The target is a KTSC domain-containing protein from Hyphomicrobium sp. 32-62-53, possibly just one domain of it, and the binder is a nanobody.

Target sequence: MIRLLHTLNKSVPLKDQGLEVWADDVTIAVIHHQGNARAFWRQCDGIFEFIPAGSTQPLYTVRDFDKVLERTNFYFDCR

Starting nanobody: QVQLQESGGGLVQPGGSLRLSCAASGTLSSILLMGWYRQAPGKERELVASITRGGSARYAESVEGRFTISRDNVKNTLYLQMNSLKPEDTAMYYCRDEQGLSWGQGTQVTVSS

The site combines target strand residues, including W22, I28, V30, N36, F40 and R42, with loop residues such as D24, D25, T27, G35 and A53 to T56. Numbering runs sequentially along each chain, without an antibody scheme. Every complex here is modeled, and every binding outcome is a prediction rather than a measurement. Each trial mutates the best design so far, called the reference, beginning with the starting nanobody.

Q: What happens when the binder's CDR2 takes T52R and G54R?

A: The pair is predicted to diminish binding sharply. In the reference, binder T52 packs against target W22 and D24 and hydrogen-bonds to D24, as does the backbone of binder G54. The variant has no reliable pose. Arginine complements aspartate in charge, but these long side chains may not fit where small residues sit so close.

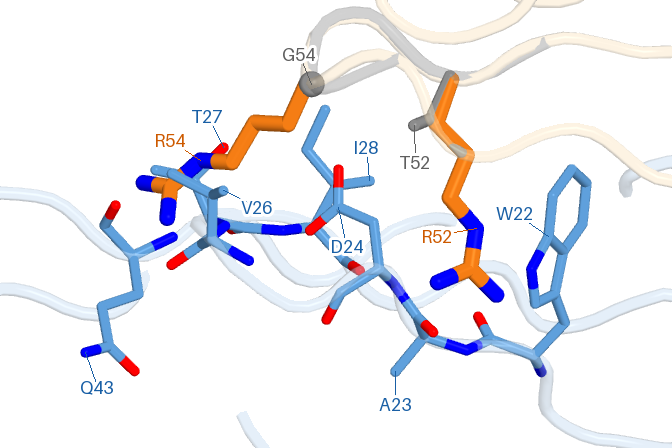
T52R and G54R overlaid on the reference pose near target W22 and D24, with old side chains gray, new ones orange and target residues blue. The close-ups each come from a single predicted structure, whose polar contacts are dashed; only those that persist from model to model count as bonds in the text.

Q: How do T52A, R53D and R58W fare in the same loop?

A: The calculation strongly disfavors them. Aspartate would replace the repulsion between binder R53 and target R42 with an attraction. However, alanine lacks the hydroxyl that binder T52 offers target D24, and tryptophan adds bulk where binder R58 rests on target W22. With no dependable complex, the cause stays open.

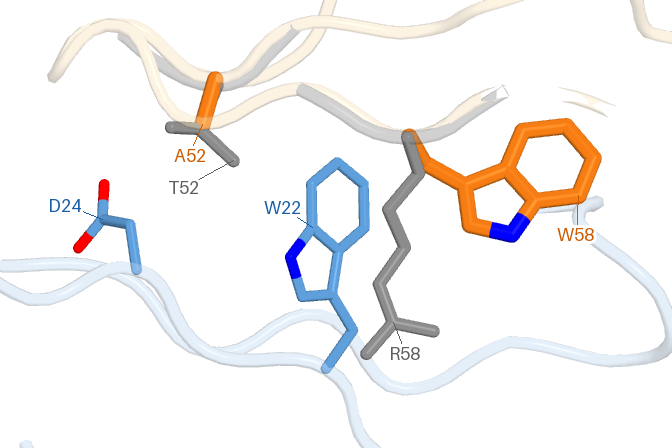
R58W and T52A overlaid on the reference pose, beside target W22 and D24.

Q: What does E98M do in CDR3?

A: It is expected to enhance affinity and becomes the reference. Binder E98 only grazes target A37, F40 and A53, and methionine is similarly light in touch, also brushing G35 and N36. Binder framework Y37 gains a hydrogen bond to target N36, while binder S50 loses its packing on W22. The likely benefit is removing a charge from beside a largely nonpolar patch.

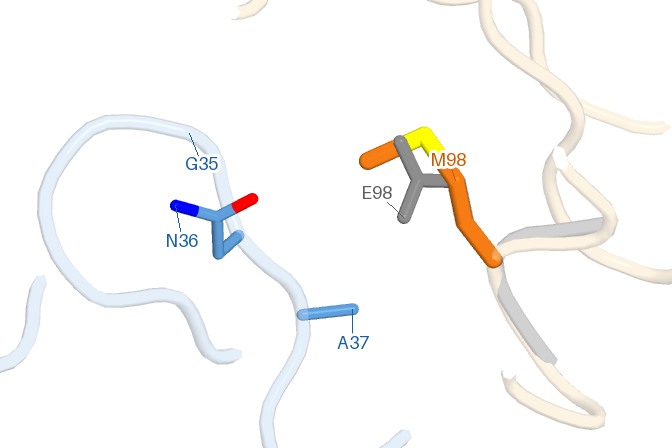
E98M with target G35, N36 and A37.

Q: What follows from L32V, S50L and G100S, one in each CDR?

A: A large drop in affinity is expected. Binder L32 packs against target I28 and F40, which the shorter valine may struggle to reach. Binder S50 and G100 only skim target W22 and G54, respectively. The variant cannot be placed with confidence, and no single mutation can be blamed.

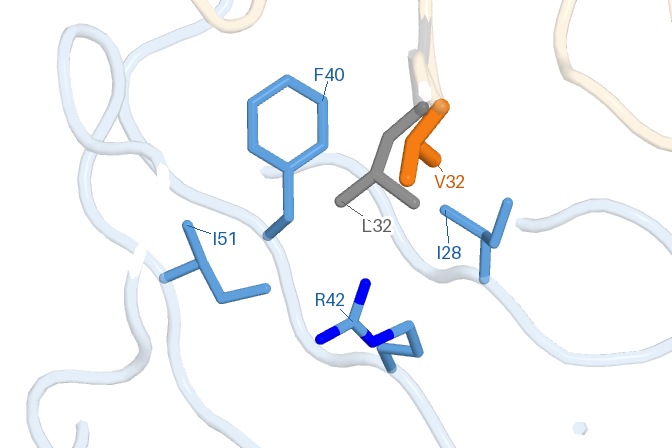
L32V overlaid on the reference pose, near target I28, F40 and R42.

Q: How does the combination R53S, Q99G and L101I compare?

A: It is strongly disfavored by the calculation, which finds no convincing pose. Binder Q99 lies against target F40, pairs backbone to backbone with target G54, and hydrogen-bonds to the backbone of S55. Glycine removes its side chain entirely. That may outweigh any relief from losing the charge of binder R53, though isoleucine could also disturb the packing of binder L101 on target A53 and G54.

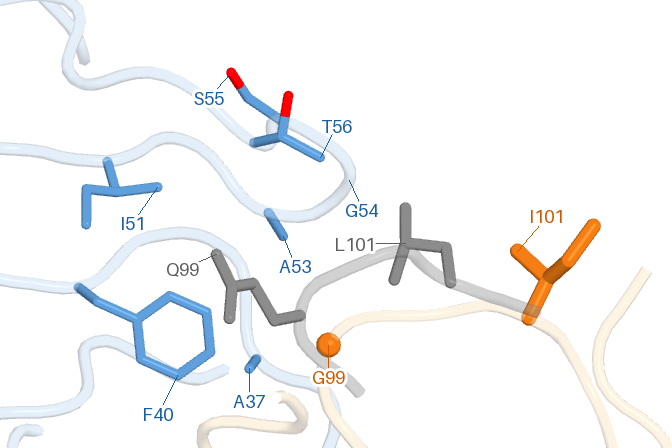
Q99G and L101I with target F40, A53, G54 and S55.

Q: What about T52R, R53Y and R58Y together?

A: Predicted binding diminishes greatly, and the pose is uncertain. Binder R53 no longer brings a positive charge to target R42, but the loop now carries bulky rings, and arginine again displaces the threonine that bonds to target D24. Crowding around target W22 and D24 is one possible explanation.

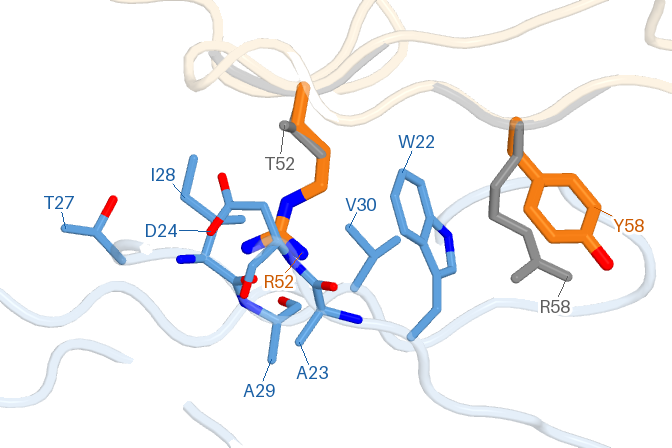
R58Y and T52R overlaid on the reference pose, near target W22, D24 and I28.

Q: What is the effect of leucine at two binder positions, S50L and M98L?

A: The pair is expected to reduce affinity. Binder L50 packs on target W22, which serine hardly reached, and L98 settles against target A37 in place of methionine's broad, light contact. Binder framework L47, meanwhile, loses its packing on target G35. Closer local packing may come at the expense of the overall fit.

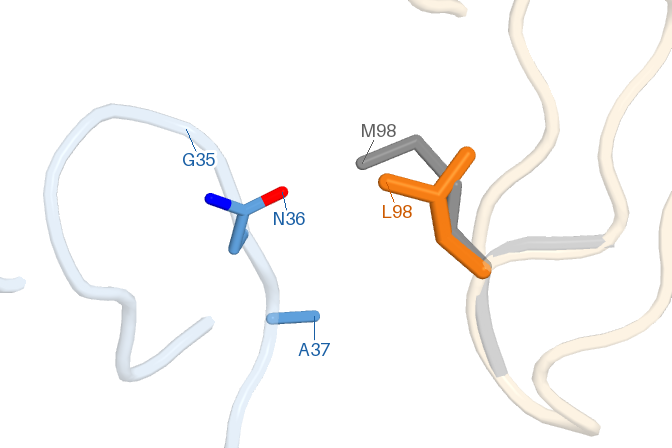
M98L with target G35, N36 and A37.

Q: What does L33K do in CDR1?

A: This mutation alone is predicted to diminish binding severely, leaving no trustworthy pose. Binder L33 nestles among target W22, V30 and F40. Lysine would probably bury a charge in this hydrophobic patch, with nothing to compensate for the water it gives up.

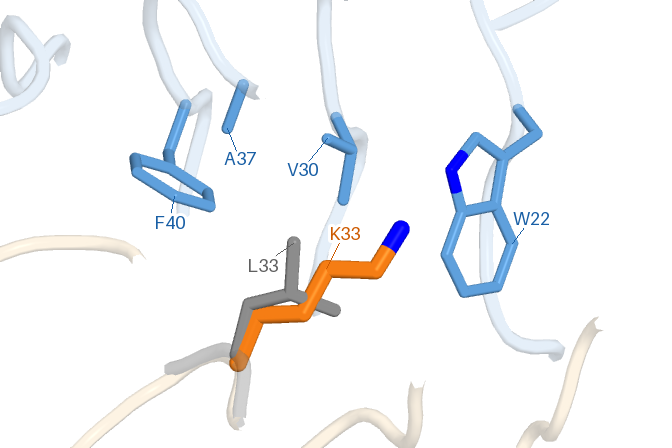
L33K overlaid on the reference pose, among target W22, V30 and F40.

Q: How does L101F fare in CDR3?

A: Predicted affinity is essentially unchanged, so the reference keeps leucine. Phenylalanine covers the same target residues, A53 and G54. Elsewhere, binder S50 packs on target W22, binder S56 hydrogen-bonds to it, and the backbone of binder G54 bonds to target D24, all without a net benefit.

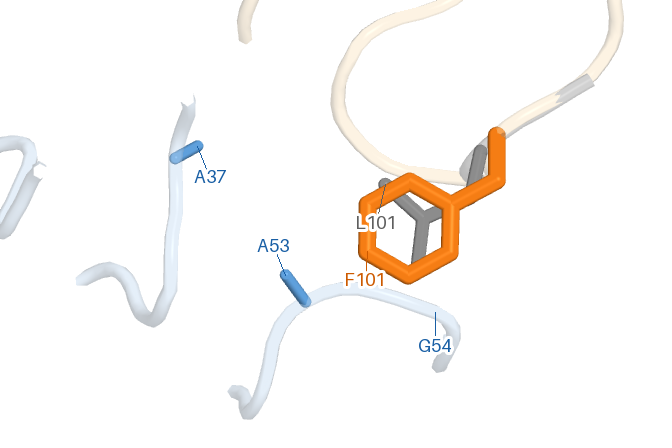
L101F with target A37, A53 and G54.

Q: What comes of pairing R53W with Q99L?

A: The calculation heavily disfavors the pair and settles on no clear pose. Tryptophan removes the like charge near target R42 but adds considerable bulk. Leucine could still lie against target F40, yet it lacks the amide that lets binder Q99 bond to the backbone of target S55. Either change could contribute.

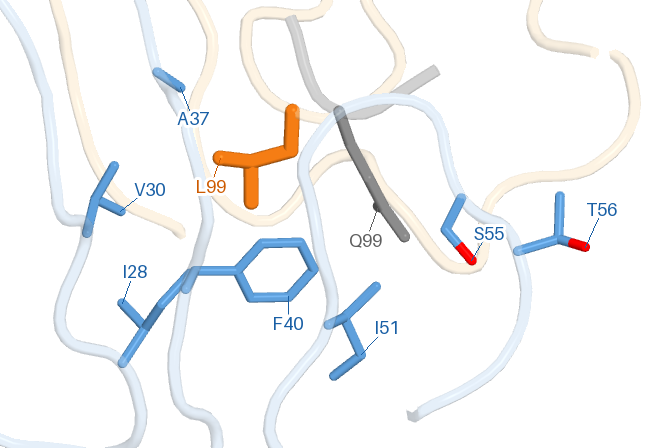
Q99L with target F40, I51 and S55.

Q: What happens with S56G in CDR2?

A: The calculation rates it about level with the reference, and it is not kept. Binder S56 packs on target D24, whereas glycine only brushes D24 and W22. Binder R58 gains a hydrogen bond to target H32. Either these changes offset each other or the serine contributes little.

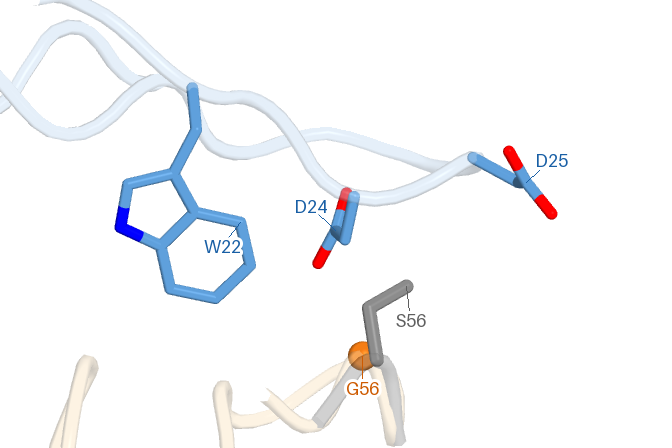
S56G with target W22, D24 and D25.

Q: How do Q99H and L101T perform together?

A: They are expected to reduce affinity substantially, and no reliable complex emerges. Histidine can form hydrogen bonds, but its ring may not reach the backbone of target S55 as glutamine does. Threonine also offers target A53 and G54 less nonpolar surface than leucine.

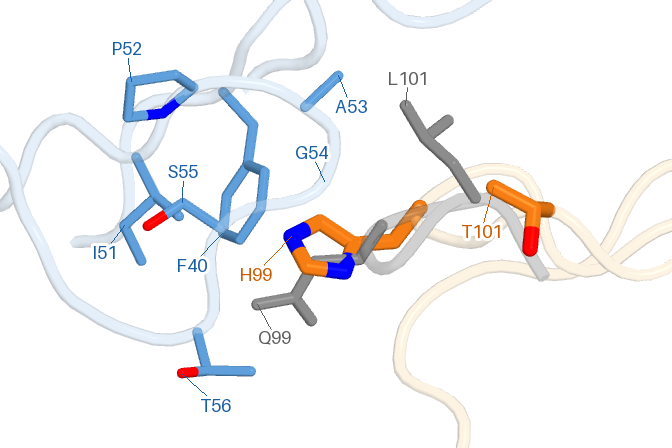
Q99H and L101T with target F40, A53, G54 and S55.

Q: What does Q99F do on its own?

A: Binding is predicted to diminish steeply, with the pose left unresolved. An aromatic ring might seem a natural partner for target F40, but it cannot supply the side-chain hydrogen bond to the backbone of target S55. This trial isolates binder Q99 and suggests that its slim shape and polar tip matter.

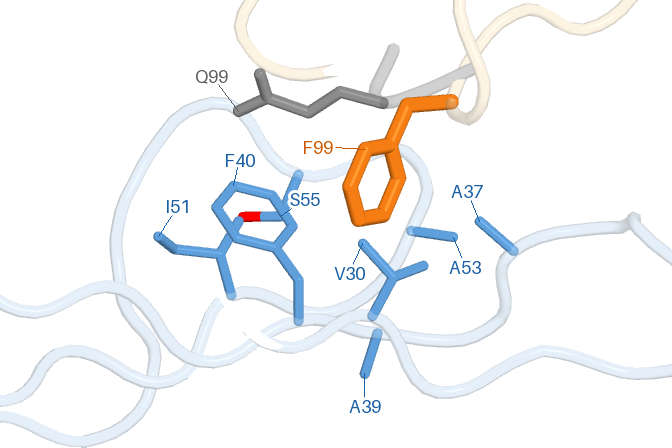
Q99F with target F40, I51, A53 and S55.

Q: What is the result of R53L and G55S in CDR2?

A: The pair is predicted to boost binding and becomes the reference. Binder L53 packs against target I28, replacing an arginine that sat near the like-charged R42. Binder L32 now packs on target R42, and binder R58 hydrogen-bonds to target H32. Binder position 55 makes no lasting contact before or after, so the leucine is the likelier contributor, although it is not tested alone.

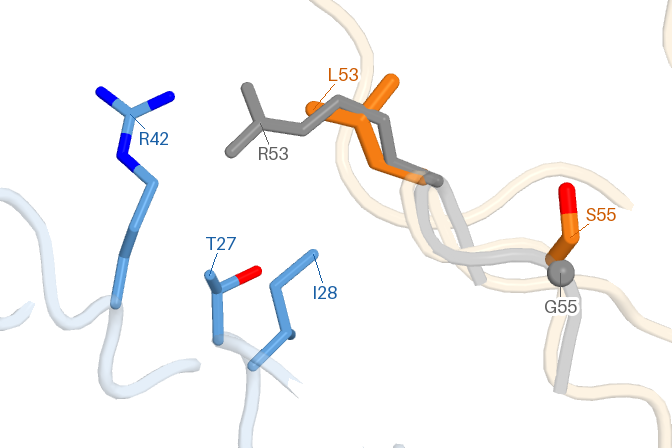
R53L and G55S with target T27, I28 and R42.

Q: How do S50R, L53H and S56A change things?

A: The calculation favors them, and all three pass into the reference. Where serine only grazed target W22, binder R50 packs on it and forms a salt bridge with target D24. Binder H53 keeps the packing on target I28 and adds a hydrogen bond to T27, while binder A56 extends its position's contact from target D24 to D25.

The surroundings shift too. Binder Y37 moves its hydrogen bond from target N36 to the backbone of G35, and binder L47 moves from G35 to W22. Binder L33 gains packing on target V30, and binder T52 leaves W22. Better charge and polar matching plausibly helps, but the credit belongs to the set.

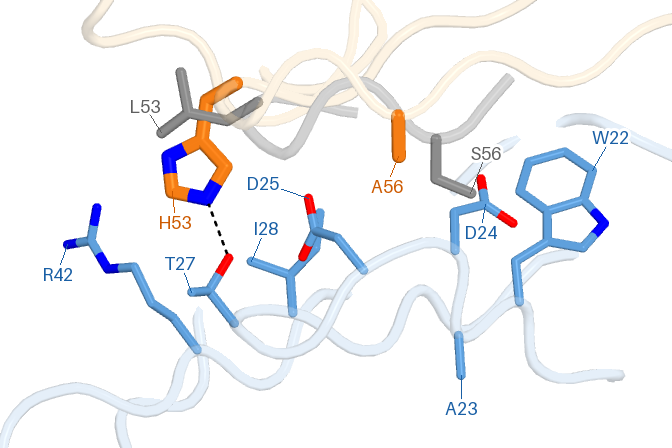
L53H and S56A with target D24, D25, T27 and I28.

Q: What follows from R50V, R58Y and Q99H?

A: A major loss of affinity is expected, with no credible pose. In the reference, binder R50 and R58 both form salt bridges with target D24, and R58 also bonds to its backbone. Valine and tyrosine remove those charges, while histidine replaces the glutamine that holds target F40, G54 and S55. The individual costs cannot be separated.

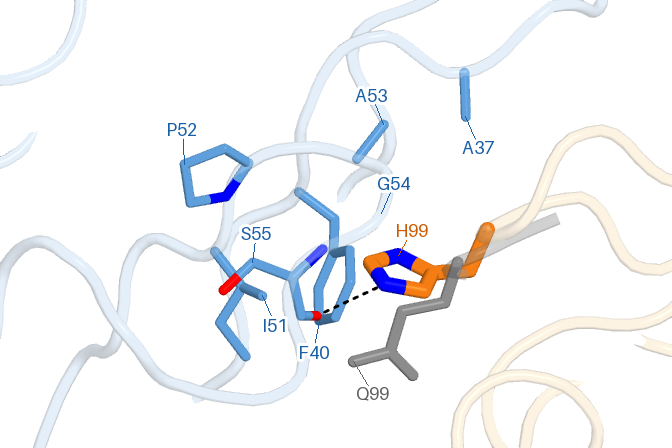
Q99H with target F40, G54 and S55.

Q: What does L101W do in CDR3?

A: It is strongly disfavored by the calculation. Tryptophan still packs on target A53 but loses G54. Farther away, binder Y37 and H53 lose their hydrogen bonds to target G35 and T27, and binder L47 comes off W22. Since phenylalanine was tolerated in an earlier reference, the larger ring may be shifting the whole nanobody.

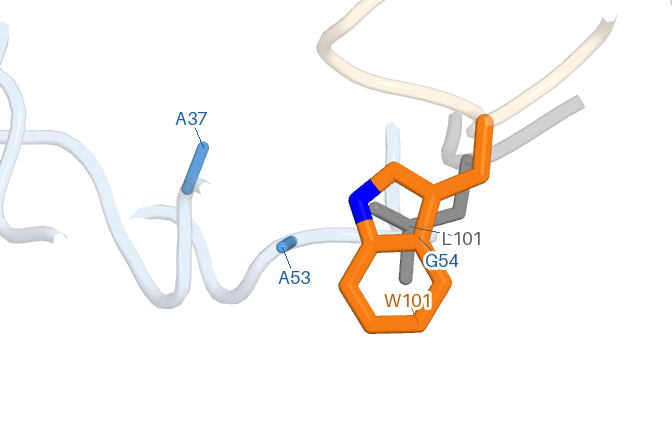
L101W with target A37, A53 and G54.

The best design overall carries S50R, R53H, G55S, S56A and E98M relative to the start. It has a confidently modeled interface and is predicted to bind far better than the starting nanobody.

Final nanobody: QVQLQESGGGLVQPGGSLRLSCAASGTLSSILLMGWYRQAPGKERELVARITHGSAARYAESVEGRFTISRDNVKNTLYLQMNSLKPEDTAMYYCRDMQGLSWGQGTQVTVSS

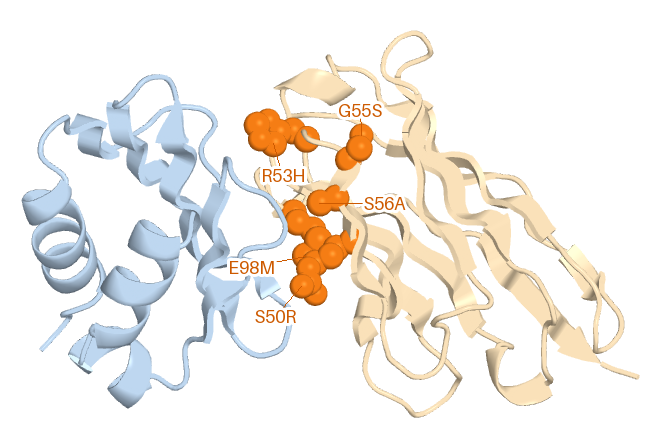
The whole final complex, with the target pale blue, the binder pale orange and side chains that differ from the start as orange spheres.

The predictions favor nonpolar cover for target W22, I28, V30 and F40, supplied by binder L32 and L33, with L47 and M98 also against W22 in the final model. Beside this patch, they favor arginines at binder positions 50 and 58 facing target D24, and small residues, T52 and A56, against D25. At binder position 53, leucine or histidine packing on target I28 appears preferable to arginine near target R42, with histidine also bonding to T27. These CDR2 preferences rest mostly on combined mutations.

On the other side, the predictions favor glutamine at binder position 99 to engage target F40, G54 and S55, and leucine or phenylalanine at 101 against A53 and G54. Binder Y37 and R96 add hydrogen bonds to target G35 and N36. The clearest things to avoid are lysine at binder position 33, glutamate at 98, phenylalanine at 99 and tryptophan at 101. More tentatively, every variant that replaces binder Q99 or T52 is strongly disfavored, so both are best left in place.